The starting design was a 68-residue helical minibinder directed against a MarR family transcriptional regulator from Microbacteriaceae. All structures were predicted, and every binding outcome was computed from them rather than measured.

Target sequence: MASDSDHDDGPGEAGVGEPSALSRALRRYVEARQASLTEARQLLGVNEFDARALLFIAGHPRSRPTSLREYLGITSAGVTALIDRLEERGAVRREVDPHDRRVNRLTVTVDLSAEPWSALTRFDAAFERALAASADGDAERLAALLETLTDDAAG

Starting binder sequence: LSEVAREVLRAIAEAKRTKDPEKAFQGFLRVREEARRKWGSLTDEQRAIVEGLLVLLERVVFKLSRNQ

The predicted pose of the binder on its target:
């Protein structure tokens, strides 16, 4: 990826060639979040796609495999193998839709609010609490909030 | 802010106001794809902003879907 990051066409001012406060905050947030997820995956013995799938299904109860495939951006065979693997772990269950027996729905069967699985959600839960406390704002308010969450969650 | 970043911010605002989890999810998929298509035209700083905002949007959408 060629970099021309030192020149920003957008903001109109503020230290050309220096990252904005917003950019620095978001970079820290993404990095801290990724570090937390990596540690959780290692603790739980799941790979990156497994973890993303669990979080997606928890966030979209009774989602179809098609929706999970769209979210992950992988092949149909890939999502089938992933669901099979998670089902073998007892972490996900397929259920036939009672209103359309040709459709399967996915449910998480581990408790993501309790150890050890809560390791996958700890950083995001802290961030969600902070977002719920904030007013809708512009990029400046989001940047300040993100700095706070990154510092707290990484601590 | 790049135009992509503004689109993501608008999607975040819409997801927070809507009560339709499927609409919010499809909005997320749409802006993520827009960011992918325009990724090569963004500077490294613009990419950092878009990537962070997409993570934030994803979390808002997940919360809405879970609460339904």
């Amino acid at each position: 990826m060629a970099s021309d990051s030192d020149h920003d066409d957008g903001p109109g001012e503020a230290g050309v060639g220096e990252p904005s406060a917003l950019s620095r905050a978001l970079r820290r947030y993404v990095e801290a979040r990724q570090a937390s997820l990596t540690e959780a995956r290692q603790l739980l013995g799941v790979n990156e796609f497994d973890a993303r799938a669990l979080l997606f299904i928890a966030g979209h109860p009774r989602s179809r495999p098609t929706s999970l495939r769209e979210y992950l951006g992988i092949t149909s065979a890939g999502v089938t193998a992933l669901i099979d693997r998670l089902e073998e772990r007892g972490a996900v269950r397929r259920e036939v839709d009672p209103h359309d027996r040709r459709v399967n729905r996915l449910t998480v069967t581990v408790d993501l609010s309790a150890e050890p699985w809560s390791a996958l959600t700890r950083f995001d839960a802290a961030f969600e609490r902070a977002l719920a406390a904030s007013a809708d704002g512009d990029a400046e308010r989001l940047a300040a909030l993100l700095e706070t969450l990154t510092d707290d969650a990484a601590g | 802010l790049s135009e992509v970043a503004r689109e993501v911010l608008r999607a975040i605002a819409e997801a927070k106001r809507t009560k339709d989890p499927e609409k919010a999810f499809q909005g997320f998929l749409r802006v993520r794809e827009e960011a992918r298509r325009k990724w090569g035209s963004l500077t490294d700083e613009q990419r950092a902003i878009v990537e962070g905002l997409l993570v934030l949007l994803e979390r808002v959408v997940f919360k809405l879907s879970r609460n339904q």

Binder helix 3 supplied most of the interface. At its beginning, E45 and I49 lay along the target stretch from P19 to L26, while farther on R59 and K63 formed salt bridges with target D124 and E128, respectively. Binder F25, F28 and R32 of helix 2 joined E58 and F62 of helix 3 around target Y71. Each candidate was made from, and compared with, the best design at that point, termed the baseline. All mutations were in the binder.

## Candidate 1: I49->F

The interface score for I49->F was predicted to be far worse than that of the starting design. Isoleucine had rested against target S23 and L26, whereas the mutant could not be placed reliably. The aromatic ring may have been too bulky for this spot on the target helix.

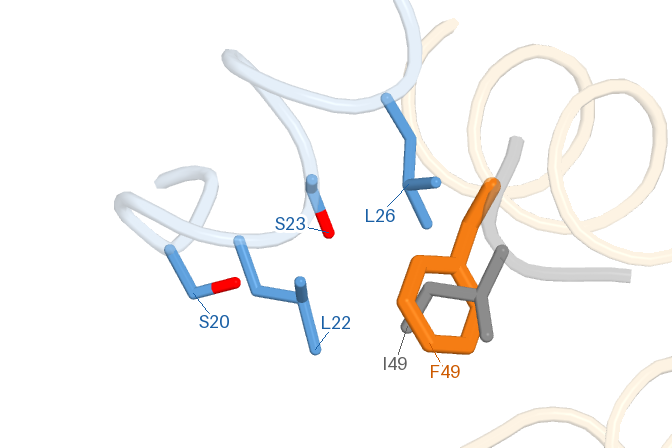
I49->F near target S20, L22, S23 and L26, with the old side chain in gray, the new one in orange and target residues in blue. In every panel, a dashed line is a polar contact in that particular model; only those that persist from model to model count as bonds in the text.

## Candidate 2: L57->F

In our computational screen, L57->F was predicted to strengthen binding. Neither residue at this helix 3 position made a persistent target contact, but binder F25 gained one with target S67. The larger side chain may have acted indirectly, by adjusting how the binder's helices fitted together. This candidate became the baseline.

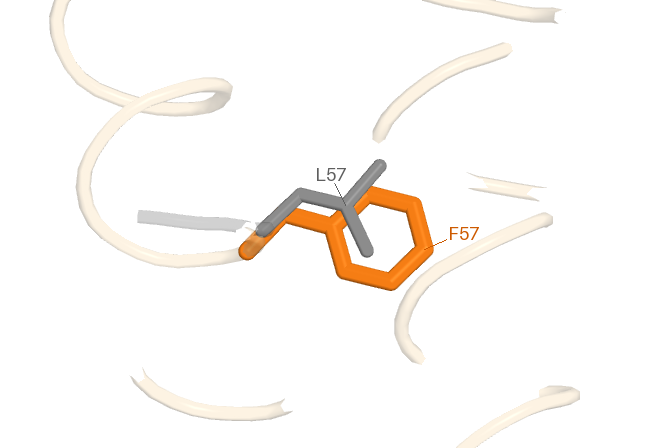
L57->F, with no target residue near enough to be drawn.

## Candidate 3: E45->K and I49->L

Carrying E45->K and I49->L, the modelled complex appeared far less stable than the baseline. Binder E45 had touched target P19 and S23 and hydrogen-bonded to S20, while I49 met target S23 and L26. No dependable binding mode emerged for the mutant. Lysine cannot replace glutamate as a hydrogen-bond acceptor, and leucine branches differently from isoleucine, but their effects were not separated.

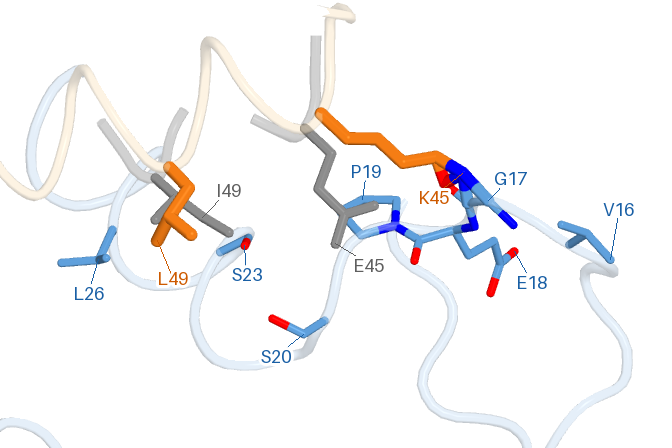
E45->K and I49->L beside target P19, S20, S23 and L26.

## Candidate 4: I49->F

Predicted affinity after I49->F, now in the F57 background, stood far below that of the baseline. The ring reached target L22 as well as S23 and L26. However, binder E45 lost its hydrogen bonds to target S20, and binder D44 lost its backbone hydrogen bond to target R27. Accommodating the ring probably displaced the beginning of helix 3.

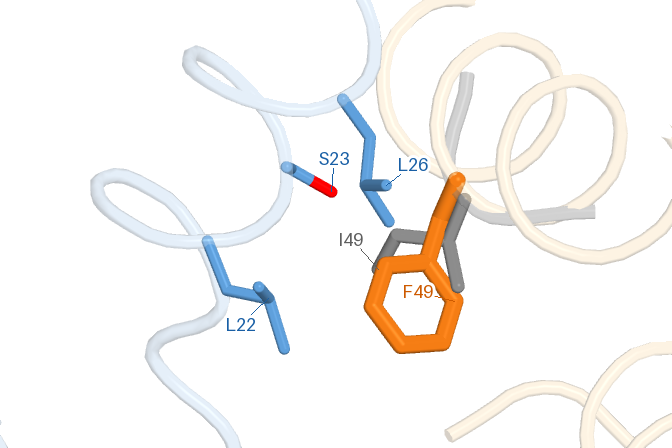
I49->F with target L22, S23 and L26.

## Candidate 5: A13->K and L29->Y

The computed interface score for A13->K with L29->Y was far worse than the baseline's. A13 in helix 1 had only grazed target T150, and L29 in helix 2 had leaned on target E70. The mutant's position on the target was uncertain. Either larger, more polar residue could have crowded the interface.

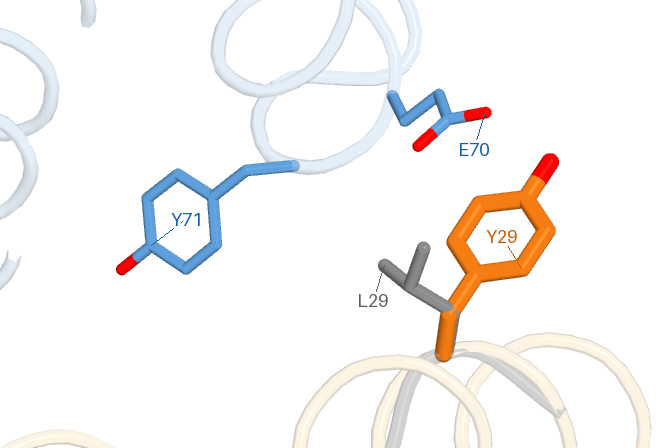
L29->Y, overlaid on the earlier design's pose, near target E70 and Y71.

## Candidate 6: E58->N

In the screen, E58->N was predicted to weaken binding greatly. The helix 3 glutamate had both lain against target Y71 and hydrogen-bonded to it, and no reliable arrangement was found after its replacement. Asparagine is shorter and uncharged, so it plausibly failed to reach or hold the tyrosine hydroxyl.

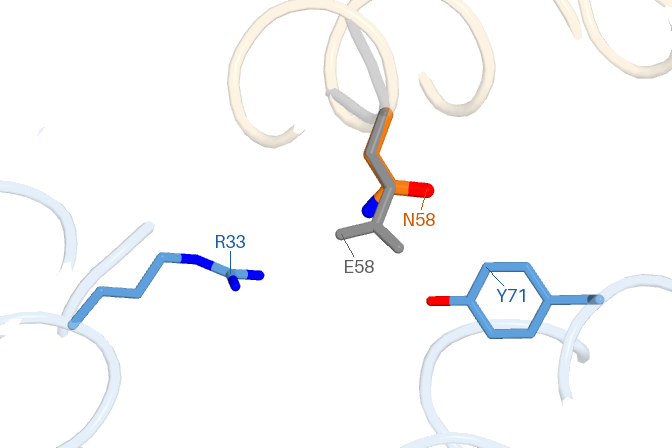
E58->N, superposed on the earlier design's pose, with target R33 and Y71.

## Candidate 7: L29->F and R59->K

With L29->F and R59->K, the predicted complex appeared much less stable than the baseline, and its geometry was unresolved. Binder L29 had contacted target E70, and binder R59 had formed a salt bridge with target D124 despite lying near the target's positive R33. Lysine retains the charge with less reach. Both candidates with a ring at position 29 fared poorly, suggesting limited room, although neither isolated that change.

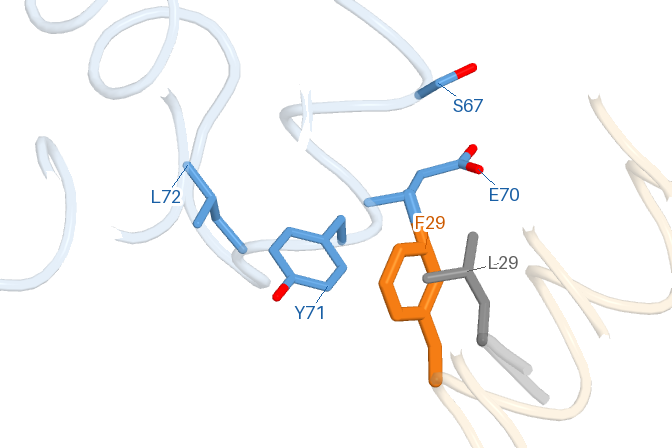
L29->F among target S67, E70, Y71 and L72.

## Candidate 8: R32->W

Expected affinity after R32->W fell far below that of the baseline. The helix 2 arginine had hydrogen-bonded to the backbone of target E70 and Y71, close to the like charge of target R52. Tryptophan removed that potential repulsion but left the binder without a well-defined placement. Arginine's ability to donate hydrogen bonds to backbone carbonyls probably outweighed the cost of its charge.

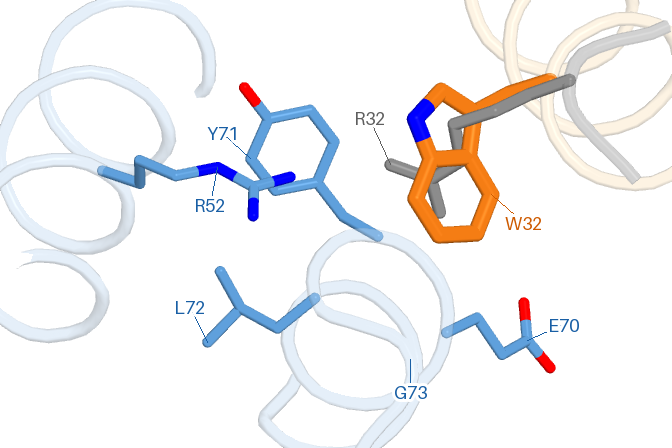
R32->W beside target R52, E70, Y71, L72 and G73.

## Candidate 9: I49->V

The interface score for I49->V was predicted to be worse than the baseline's. Valine still met target S23 and L26 but, being one carbon smaller, presumably filled the space less completely. Together with the phenylalanine results, this suggested a site closely matched to isoleucine.

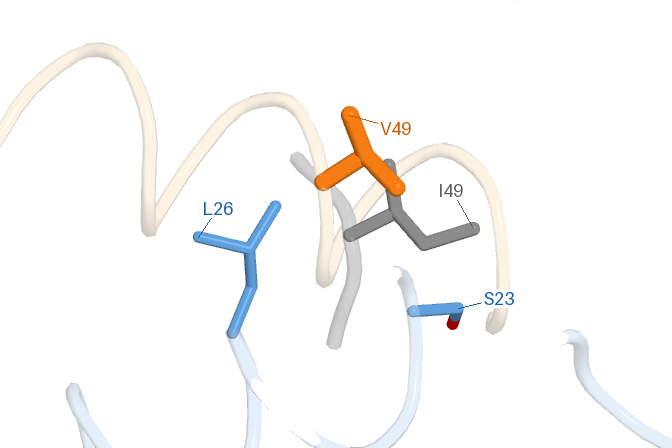
I49->V against target S23 and L26.

## Candidate 10: R6->K and R66->A

Together, R6->K and R66->A were predicted to strengthen binding. In helix 1, R6 had touched target A153, whereas K6 had no regular partner. At the end of helix 3, the contact of R66 with target G59 gave way to a hydrogen bond between their backbones, a bond also seen in the starting design. Alanine may have let the helix settle against this target region, although neither mutation was tested alone. Both were carried forward.

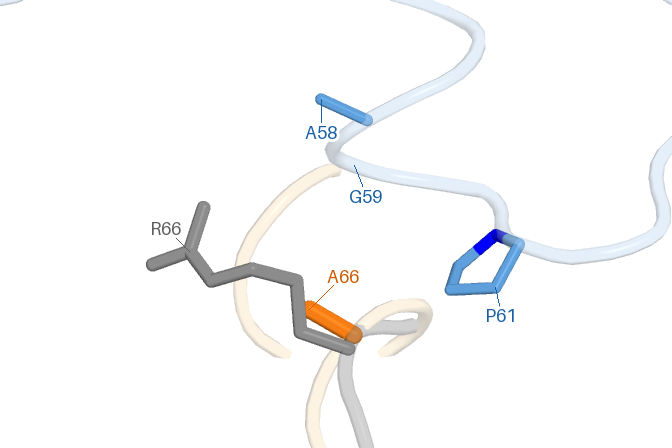
R66->A near target A58, G59 and P61.

## Candidate 11: K63->E

Carrying K63->E, the modelled complex appeared far less stable than the new baseline. The helix 3 lysine had formed a salt bridge with target E128, while glutamate made no lasting contact. Reversing the charge probably turned attraction to this acidic site into repulsion.

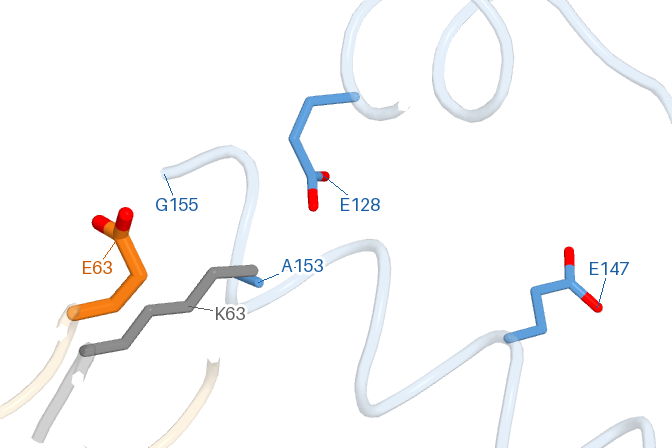
K63->E with target E128, E147, A153 and G155.

## Candidate 12: F62->M

Predicted affinity after F62->M stood below that of the baseline. From helix 3, phenylalanine had contacted target L55, F56, H60 and Y71, and methionine kept all but L55. A broad, rigid ring seemed to fill this largely aromatic site better than a slender, flexible chain.

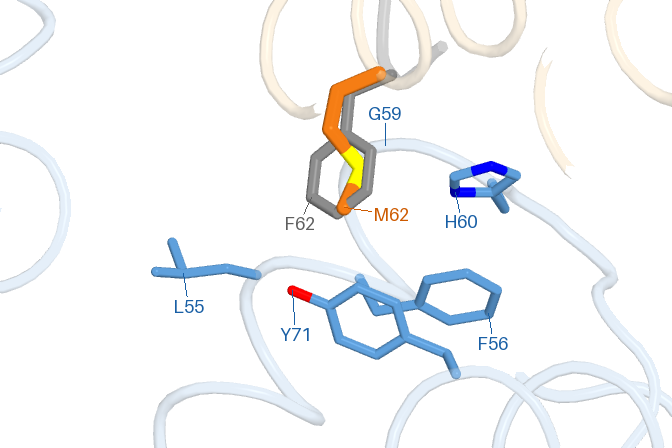
F62->M among target L55, F56, H60 and Y71.

## Candidate 13: D44->Y

The computed interface score for D44->Y was much worse than the baseline's. Both residues, early in helix 3, made a backbone hydrogen bond to target R27, so the contacts did not explain the result. Loss of a negative charge near that arginine was one possible cause.

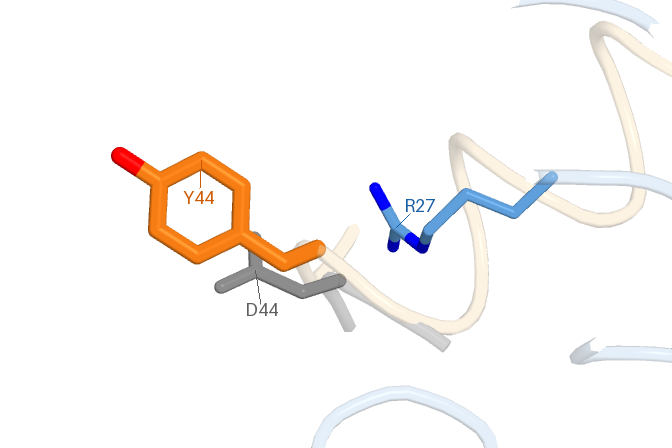
D44->Y next to target R27.

## Candidate 14: K16->Q

In our screen, K16->Q was predicted to leave binding essentially unchanged. Neither lysine nor glutamine engaged the target consistently from this helix 1 position, which may explain why removing the charge mattered little. K16 was retained.

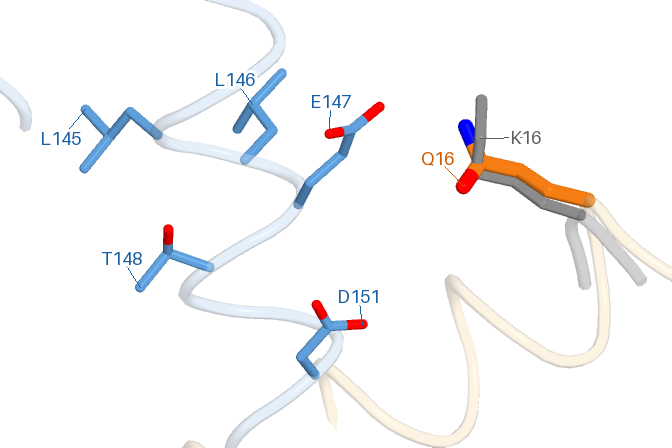
K16->Q near target L146, E147, T148 and D151.

## Candidate 15: E45->L

With E45->L, the predicted complex appeared far less stable than the baseline. Glutamate had lain against target P19 and S23 and hydrogen-bonded to both the backbone and side chain of S20. Leucine's side chain cannot form such bonds, and the mutant had no trustworthy placement. As the earlier lysine-containing candidate had hinted, this target loop seemed to need a hydrogen-bond acceptor.

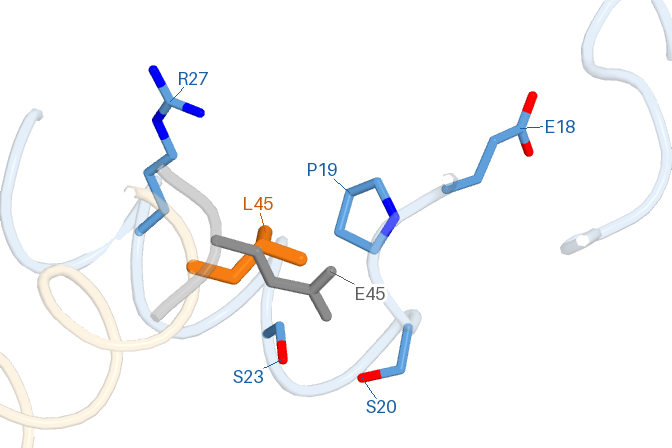
E45->L beside target P19, S20, S23 and R27.

## Candidate 16: K16->R

Expected affinity after K16->R stood roughly level with that of the baseline. Arginine formed a salt bridge with target E147 that lysine had lacked. Such a pair may gain little if exposed, because water competes for both charges. The mutation was not kept.

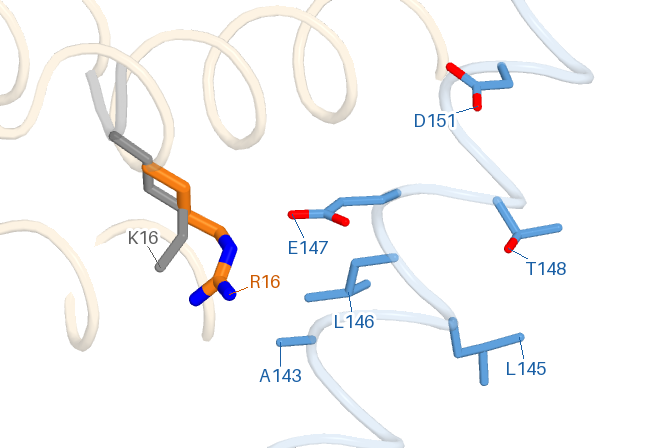
K16->R with target L146, E147, T148 and D151.

## Candidate 17: S65->G

The interface score for S65->G was predicted to be better than the baseline's. Serine, late in helix 3, had contacted and hydrogen-bonded to target H60, whereas glycine only brushed target G59, H60 and P61. These lighter contacts did not account for the gain, though removing the side chain may have eased the fit against the target loop. This candidate became the baseline.

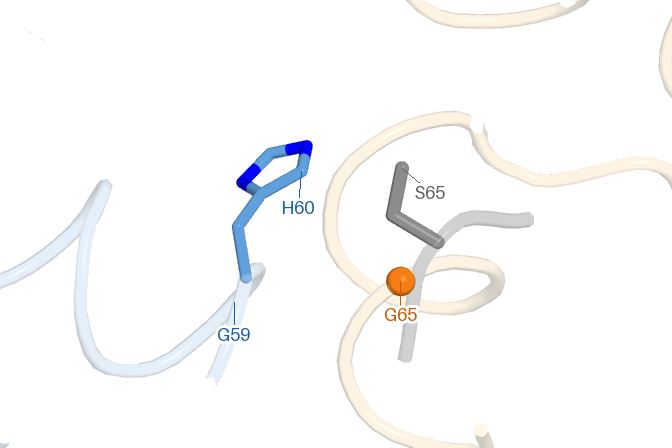
S65->G beside target G59 and H60.

## Candidate 18: K6->E

In the screen, K6->E was predicted to have little effect on binding. The helix 1 lysine had made only marginal contact with target T150, and glutamate had no persistent partner. Charge reversal was probably tolerated because no salt bridge to the target was at stake. The baseline was unchanged.

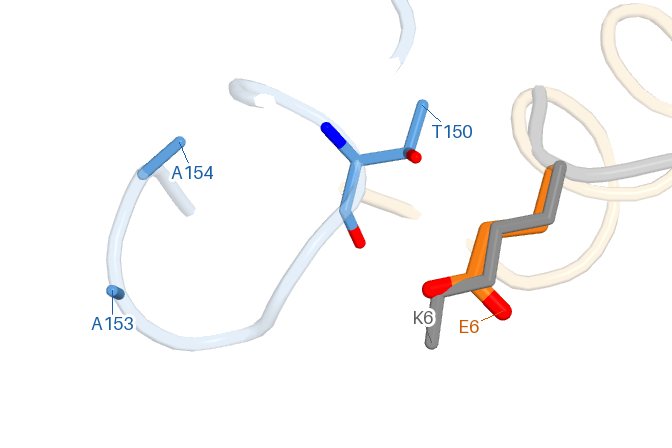
K6->E near target T150, A153 and A154.

## Candidate 19: K6->Q

Carrying K6->Q, the modelled complex appeared about as stable as the baseline. Glutamine rested against target A153, replacing lysine's light contact with target T150. As with glutamate, the result suggested a peripheral position, and K6 was retained.

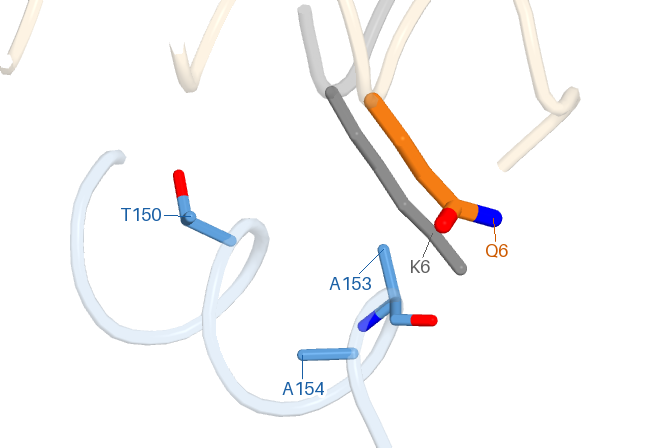
K6->Q with target T150, A153 and A154.

## Final design and target preferences

The best design overall was candidate 17, which combined R6->K, L57->F, S65->G and R66->A. It was predicted to bind far better than the starting design, and its interface was modelled with confidence.

Final binder sequence: LSEVAKEVLRAIAEAKRTKDPEKAFQGFLRVREEARRKWGSLTDEQRAIVEGLLVLFERVVFKLGANQ

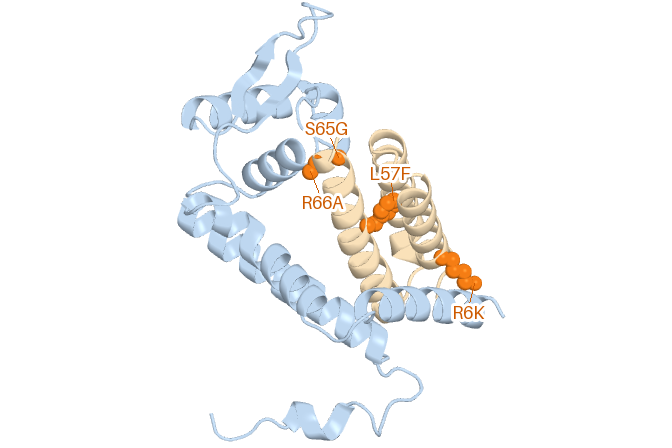
The whole final complex, with the target in pale blue, the binder in pale orange and side chains that differ from the start as orange spheres.

The predictions favored a binder that surrounded target Y71 with aromatic residues at 25, 28 and 62, supported by hydrogen bonds from an arginine at 32 and a glutamate at 58. Along helix 3, they favored glutamate at 45 for target S20, isoleucine at 49 for target S23 and L26, and a positive residue at 63 for target E128. Binder R59 kept its salt bridge with target D124, and binder V55 and L56 covered target Y29, although none of these was mutated alone.

Predicted gains came around this core, with phenylalanine at binder position 57, glycine at 65, and alanine at 66 in combination with lysine at 6. Positions 6 and 16 tolerated the polar substitutions tried. The predictions argued against a larger or smaller residue at 49, an acid at 63, tyrosine at 44, methionine at 62, and replacement of the hydrogen-bonding residues at 32, 45 and 58. Aromatic residues at 29 were also disfavored, though only on the evidence of paired mutations.